# Reading a minibinder's interface with a DSBA-like protein, one side chain at a time

The binder covers a varied surface on a bacterial DSBA-like thioredoxin domain-containing protein: a patch rich in proline and aromatic rings, with arginines, histidines and polar loops around it. The design is a 76-residue minibinder that makes most of its contacts through helix 4.

Target: MIMKRSLTVYFDYTCPYCYRGIMNLIEMLPDFPELSVSWISCEAHPYPETPFMHSDLASQAMLITAELGGDLIAFHQKIFHAHFIEHQRIDAPSILADIAAGCGADRDKVMAALEKGQYRQAVLDNNTLVWGTLKFEAVPCYQSKSRLLASREDVMISRNQLKDFLDQAAKG

Starting binder: MDLERLAGGIPDGISPEEIEKAREAARIILESGELDDPEALRLAREVLAAEPGSEEHWYLVHALIDRLMDIIEAAE

Predicted complex (target, then binder):
Amino acid sequence: MIMKRSLTVYFDYTCPYCYRGIMNLIEMLPDFPELSVSWISCEAHPYPETPFMHSDLASQAMLITAELGGDLIAFHQKIFHAHFIEHQRIDAPSILADIAAGCGADRDKVMAALEKGQYRQAVLDNNTLVWGTLKFEAVPCYQSKSRLLASREDVMISRNQLKDFLDQAAKG
Amino acid sequence: MDLERLAGGIPDGISPEEIEKAREAARIILESGELDDPEALRLAREVLAAEPGSEEHWYLVHALIDRLMDIIEAAE
């Protein structure tokens, strides 16, 4: 059995740097089979910012998709593509349910869970964790044990910086 | 021009300050003469032509960030 080492990714679905960082991560992950990824989605632009920046429902749909046994990697790819390439409203429950269904989740169950706000508090808790407890300046942030690769104002994380971080995280 | 610093300085929000920072980055790209990438130049012009704070402006800023990152990472 391969000994798994944790990698935590903190991100927002409407953040362009998260889009690039996570697409790079997904591409590289097959080279790091010892890493187990925890995905923590949060809102960098919550109310009262404009609704097209709101990612709380997309974050809830991620958690619902995982609960229903859907493919989370496919979900990340489809949500980011919908938002950044197709300009679909990822704050719309029907769009989210269609994407989740394409990832193997039962569409009606996704819609029902979104309408109930089943994971609303979990997303609010993630917001508190990222911005309140950890006090990150920006997302994405990548964490493995005591190692942290964090976005900052005016400093973006390149593909090579991410690869170097993954190399170190895989060694422990 | 330090392209990595320029690209990293483009914020993803829509406050008046963030909008102006993105527009200033577009102006720097066009005025510096140091970046000769036709797609980046086109996107920078489109950012400045778009209504500040609109969804169109925001998507154009994202497309510009995406193109700048492609250029940076291709050189790595």
């Amino acid at each position: 059995m391969i000994m798994k080492r944790s990698l935590t990714v903190y991100f927002d679905y409407t953040c362009p740097y998260c889009y690039r960082g996570i697409m790079n991560l997904i591409e590289m992950l097959p080279d790091f089979p010892e890493l187990s990824v925890s995905w923590i989605s949060c809102e960098a632009h919550p109310y009262p910012e404009t609704p097209f920046m709101h990612s709380d429902l997309a974050s809830q749909a991620m958690l619902i998709t995982a609960e229903l046994g859907g493919d989370l990697i496919a979900f990340h790819q489809k949500i980011f593509h919908a938002h950044f390439i197709e300009h679909q409203r990822i704050d719309a429950p029907s769009i989210l349910a269609d994407i989740a269904a394409g990832c193997g989740a039962d569409r009606d169950k996704v819609m029902a869970a979104l309408e109930k706000g089943q994971y609303r508090q979990a997303v609010l808790d993630n917001n508190t964790l990222v911005w309140g407890t950890l006090k990150f300046e920006a997302v994405p942030c990548y964490q493995s044990k005591s190692r942290l690769l964090a976005s900052r104002e005016d400093v973006m994380i390149s593909r090579n910086q991410l690869k170097d971080f993954l190399d170190q995280a895989a060694k422990g | 021009m330090d392209l990595e610093r320029l690209a990293g300085g483009i914020p993803d929000g829509i406050s008046p300050e963030e909008i102006e920072k993105a527009r200033e980055a577009a102006r720097i790209i066009l005025e510096s003469g140091e970046l000769d990438d036709p797609e980046a130049l086109r996107l920078a012009r489109e950012v400045l032509a778009a209504e500040p704070g609109s969804e169109e402006h925001w998507y154009l800023v994202h497309a510009l960030i995406d193109r700048l990152m492609d250029i940076i990472e291709a050189a790595e």

Every structure here is a prediction, and every statement about binding is drawn from those predictions rather than from measurement. Each candidate makes one substitution in the current lead, initially the starting binder, and is compared with it.

## 1. What does a shorter acid do at position 55?

E55D shortens a helix 4 glutamate that rests against target F52 and forms a salt bridge with target R89.

Result: Computed binding holds about steady, and the lead stays. Aspartate loses the bridge and only grazes F52, suggesting that these contacts contribute little.

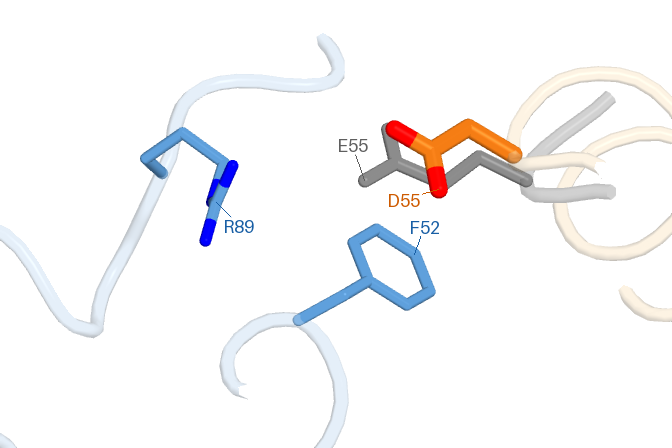
Binder E55D near target F52 and R89, with the old side chain in gray, the new one in orange and target residues in blue. Dashes in these pictures mark polar contacts in a single prediction; the discussion ignores those that don't recur across predictions.

## 2. How does proline fare in helix 4?

I65P replaces an isoleucine lying against target Y17.

Result: Computed binding goes down, so I65 stays. Proline gives up Y17 and just brushes target M156, while binder A7, I72 and E76 also lose contacts. Lacking a backbone NH, proline probably disturbs the helix as well as removing a snug hydrophobic contact.

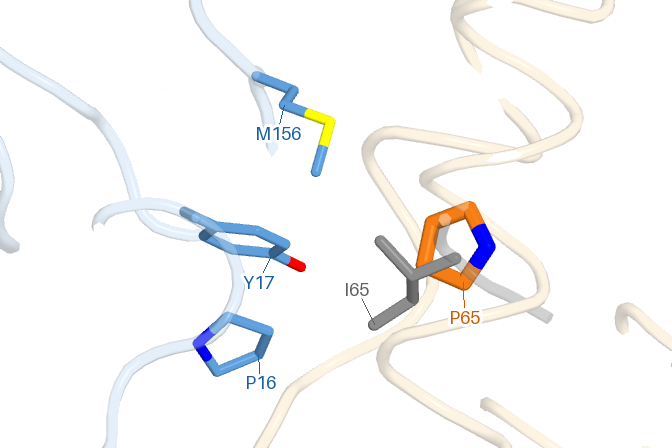
Binder I65P with target P16, Y17 and M156.

## 3. Histidine or aspartate at position 62?

H62D puts a small acid in place of a helix 4 ring that touches target P16 and F84.

Result: Computed binding goes up sharply, and H62D enters the lead. Aspartate touches the same residues. Elsewhere, binder I14 shifts from target T50 to P51 and F52, and binder M69 reaches target Y17. The binder may settle better without histidine, but the contacts offer no clear explanation.

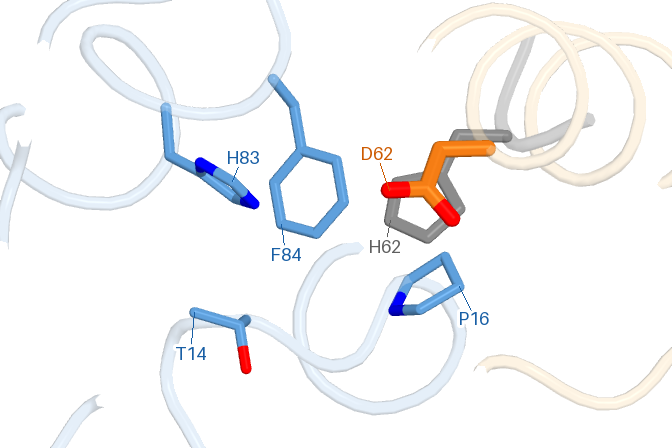
Binder H62D with target T14, P16, H83 and F84.

## 4. Does side-chain shape matter at position 65?

I65L swaps isoleucine, now touching target P16 and Y17, for its isomer.

Result: Computed binding goes down, and isoleucine is retained. Leucine has the same partners, so contacts alone do not account for the drop. Isoleucine's branching may fit this surface more closely.

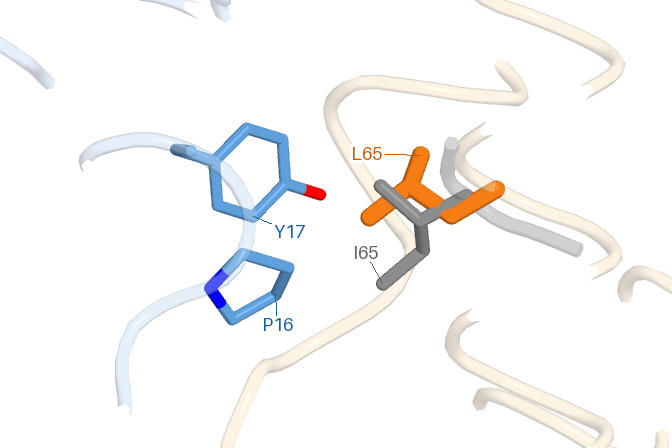
Binder I65L beside target P16 and Y17.

## 5. What does arginine do at position 59?

Y59R replaces a helix 4 tyrosine that leans on target H87.

Result: A large drop in computed binding leaves the lead unchanged. Arginine still touches H87 and adds a hydrogen bond to its backbone, while binder I14 loses target P51. A flexible, charged chain is probably a poor stand-in for a flat ring here.

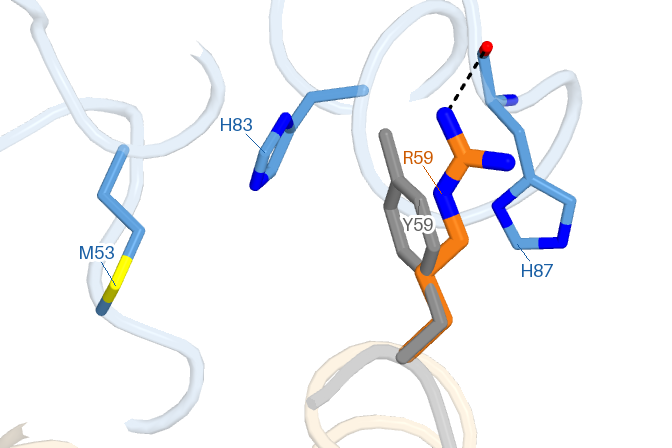
Binder Y59R with target M53, H83 and H87.

## 6. How does a ring fare at position 7?

A7H enlarges a helix 1 alanine whose backbone hydrogen-bonds to target Y17.

Result: Computed binding goes down steeply, and A7 stays. The model cannot place this binder reliably, so its contacts are unknown. Histidine may be too bulky where the backbone runs so close to the target.

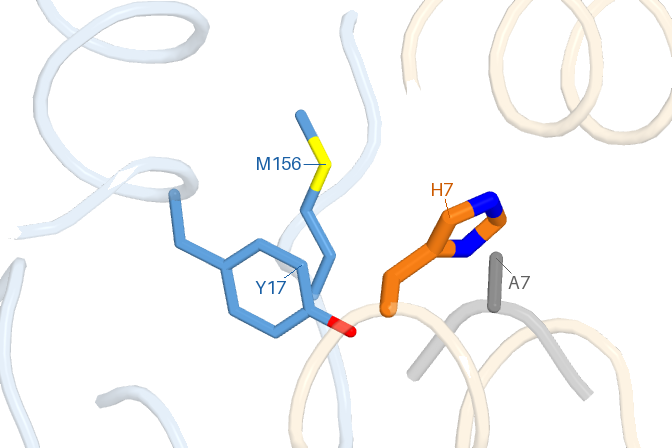
Binder A7H near target Y17 and M156.

## 7. Glycine or lysine at position 8?

G8K adds a long, positive side chain to a helix 1 glycine that skims target Y17, D154, V155 and M156.

Result: Computed binding goes down by a wide margin, so glycine remains. The binder's placement is again uncertain. Although acidic D154 is nearby, lysine may lack room, or the backbone may need glycine's flexibility.

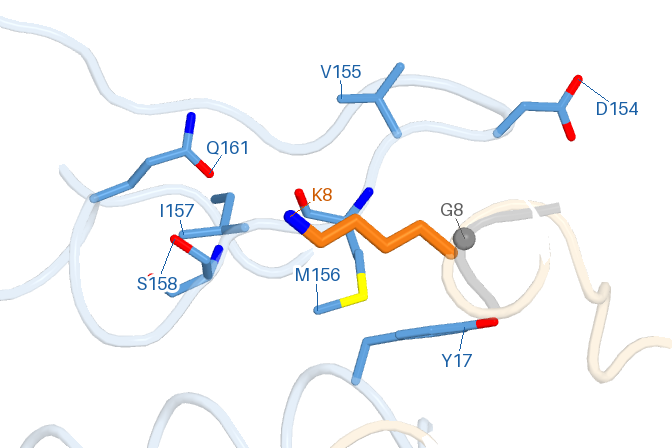
Binder G8K overlaid on the lead's pose, near target Y17 and the D154 to S158 loop.

## 8. What does a hydrophobic residue do at position 73?

E73L replaces a helix 4 glutamate that forms a salt bridge with target R20, hydrogen-bonds to N24 and lies against R159.

Result: Computed binding goes down heavily, and the substitution is dropped. No dependable binding pose emerges. Leucine's side chain cannot hydrogen-bond, which likely suits this polar corner poorly.

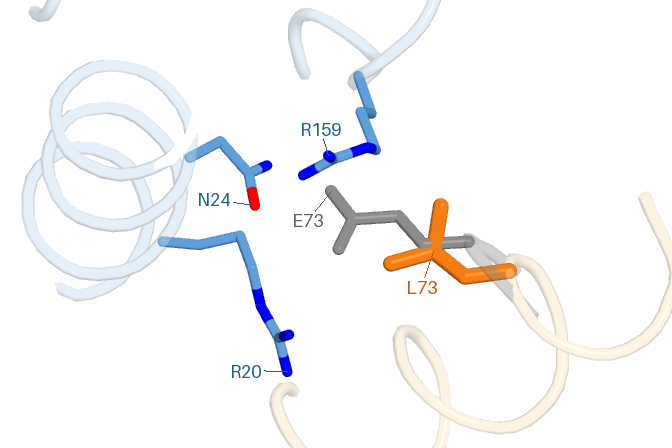
Binder E73L with target R20, N24 and R159.

## 9. What does an acid do at position 59?

Y59D trades the tyrosine against target H87 for aspartate.

Result: Computed binding goes far down, and the lead keeps Y59. Aspartate hydrogen-bonds to H87, but binder I14 loses target P51 and F52, and binder W58 loses target H83. Since both charges fare badly despite new hydrogen bonds, the ring itself seems to matter.

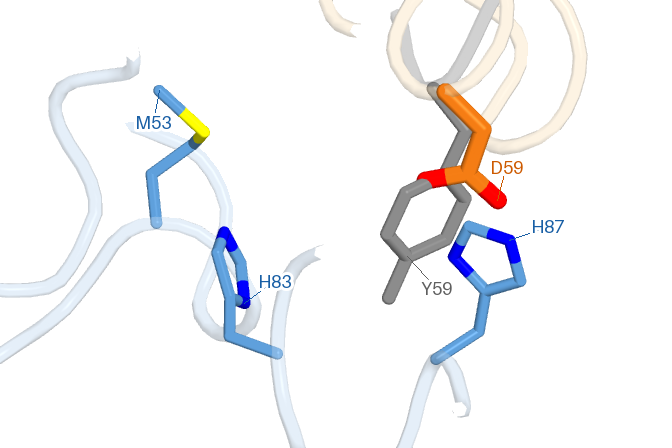
Binder Y59D with target M53, H83 and H87.

## 10. How does alanine fare at the C-terminus?

E76A trims the binder's last residue, which touches target N160 and hydrogen-bonds to its backbone.

Result: Computed binding goes down markedly, so E76 stays. Alanine makes no lasting contact with the target. The glutamate apparently tethers this end of the binder.

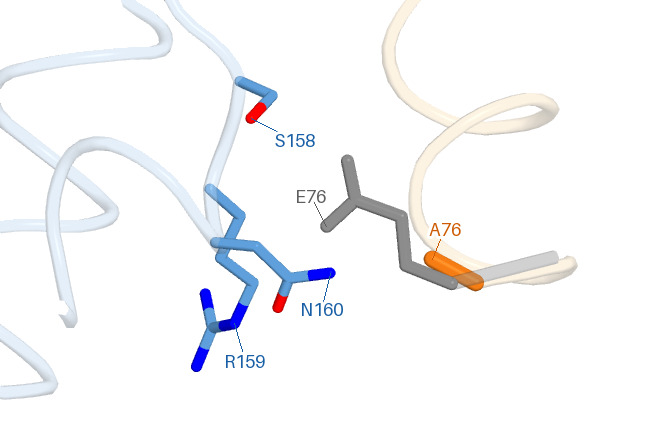
Binder E76A near target S158, R159 and N160.

## 11. Aspartate or tryptophan at position 12?

D12W puts a large aromatic group on a binder loop, where aspartate touches only target P16.

Result: Computed binding goes up, and D12W joins H62D in the lead. Tryptophan spreads across target T14, C15, P16, Y17, A44 and H45, and binder K21 gains a salt bridge with target D154. The broad ring probably buries surface that aspartate leaves uncovered.

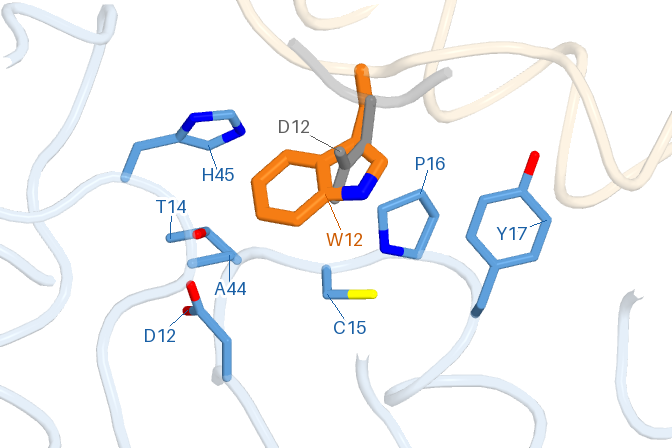
Binder D12W with target T14, C15, P16, Y17, A44 and H45.

## 12. What does a small polar residue do at position 73?

E73S shortens the glutamate that engages target R20, N24 and R159, including R159's backbone.

Result: Computed binding goes down, and the lead is unchanged. Serine keeps only a faint contact with R159. It is polar, but seemingly too short to reach these partners.

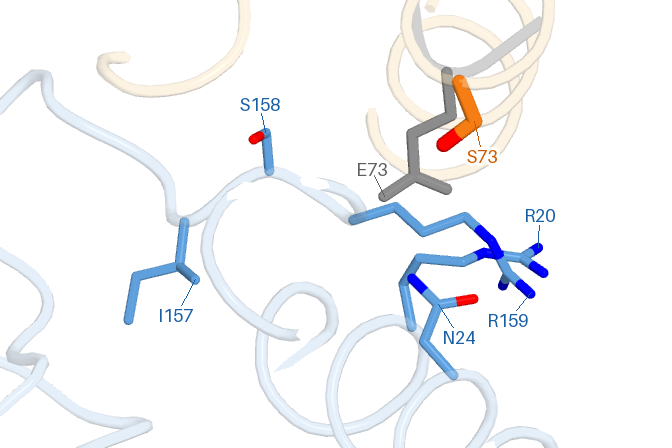
Binder E73S with target R20, N24 and R159.

## 13. Does length matter at position 76?

E76D shortens the terminal glutamate, which now hydrogen-bonds to target S158 and the backbone of N160.

Result: Computed binding goes down, so glutamate is kept. Aspartate touches N160 without those hydrogen bonds, and binder E73 loses its bond to the target R159 backbone. With the charge unchanged, reach is the likely difference.

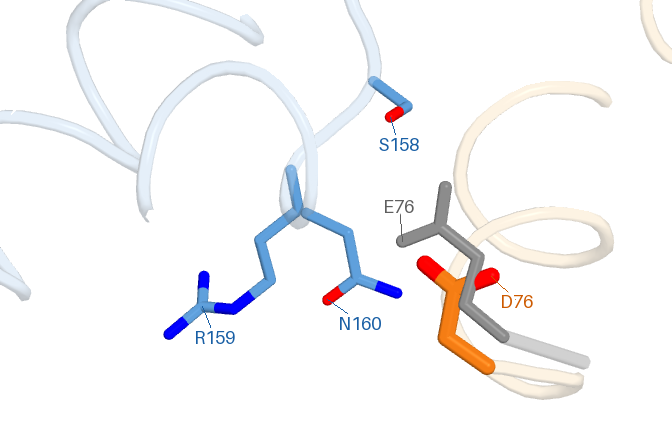
Binder E76D with target S158, R159 and N160.

## 14. Acid or amide at position 73?

E73N puts a neutral amide in place of the glutamate contacting target R20, N24 and R159.

Result: Computed binding stays about level, and E73 remains in the lead. Asparagine loses R20 and N24 but still touches R159 and hydrogen-bonds to its backbone. Alongside leucine and serine, this suggests that a polar hold on R159 matters more than the salt bridge.

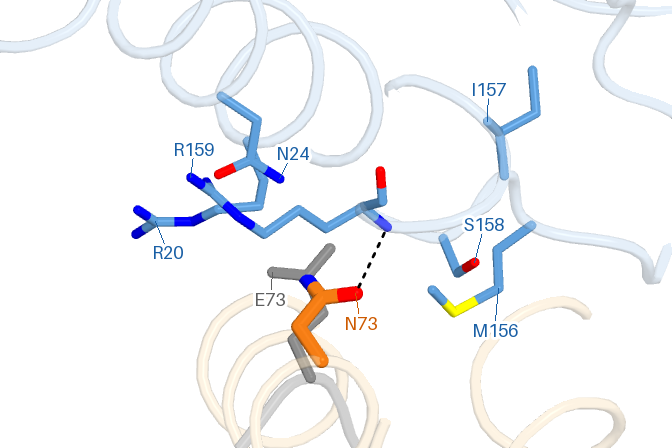
Binder E73N with target R20, N24 and R159.

## 15. Isoleucine or serine at position 14?

I14S replaces a hydrophobic binder loop residue that rests on target T50 and P51.

Result: Computed binding goes up, and the lead takes on I14S. Serine hydrogen-bonds to target E49 and the T50 backbone, and touches M53. Binder W58 also reaches T50 and the E55 bridge to target R89 forms, though K21 loses its bridge. A small hydroxyl probably lets the loops meet closely, outweighing any repulsion as binder E18 approaches target E49.

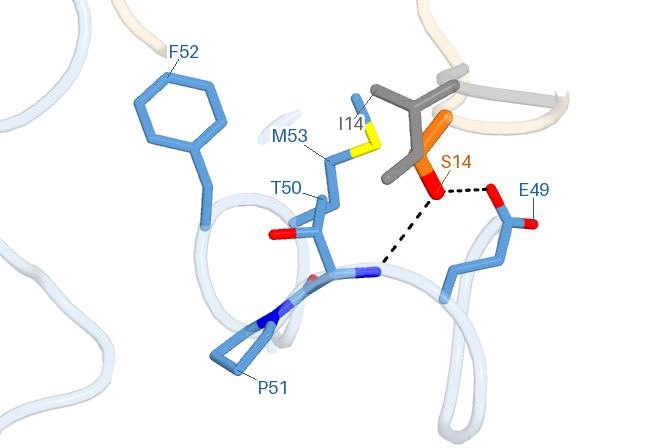
Binder I14S with target E49, T50, P51, F52 and M53.

## 16. What does tyrosine do at position 62?

D62Y places a large ring where aspartate meets target P16 and F84.

Result: Computed binding is essentially unchanged, and D62 stays. Tyrosine keeps both partners, adds target F52 and hydrogen-bonds to H83, while binder E73 loses its bond to target N24. Since a large neutral ring matches a small acid, neither size nor charge alone explains aspartate's advantage over histidine.

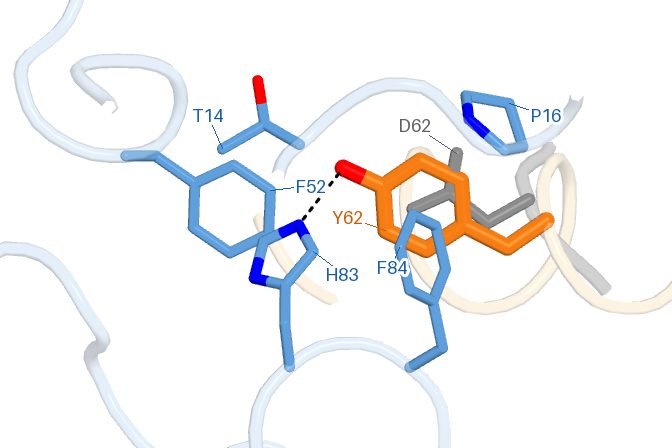
Binder D62Y with target P16, F52, H83 and F84.

## What this target wants from a binder

The best design combines H62D, D12W and I14S. Its computed binding is far above the starting binder's, and its interface is predicted with confidence.

Final binder: MDLERLAGGIPWGSSPEEIEKAREAARIILESGELDDPEALRLAREVLAAEPGSEEHWYLVDALIDRLMDIIEAAE

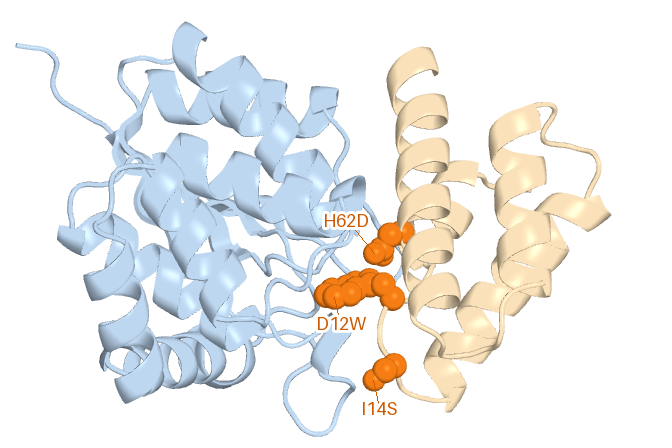
The final complex, with the target in pale blue, the binder in pale orange and the substituted side chains as orange spheres.

Around target P16 and Y17, the predictions favor a broad ring at binder position 12 and isoleucine at 65. They favor serine at 14 for the target's E49–T50 loop, tyrosine at 59 against H87, and aspartate or tyrosine at 62. At the polar end, they favor glutamate or asparagine at 73 to hold target R159, and glutamate at 76 to reach S158 and N160. Position 55 accepts either acid. Binder W58, D66, M69, D70 and I72 also line the interface but are untested.

The predictions argue against bulky replacements for A7 and G8, a charge at 59, histidine at 62, proline or leucine at 65, leucine or serine at 73, and a shorter side chain at 76.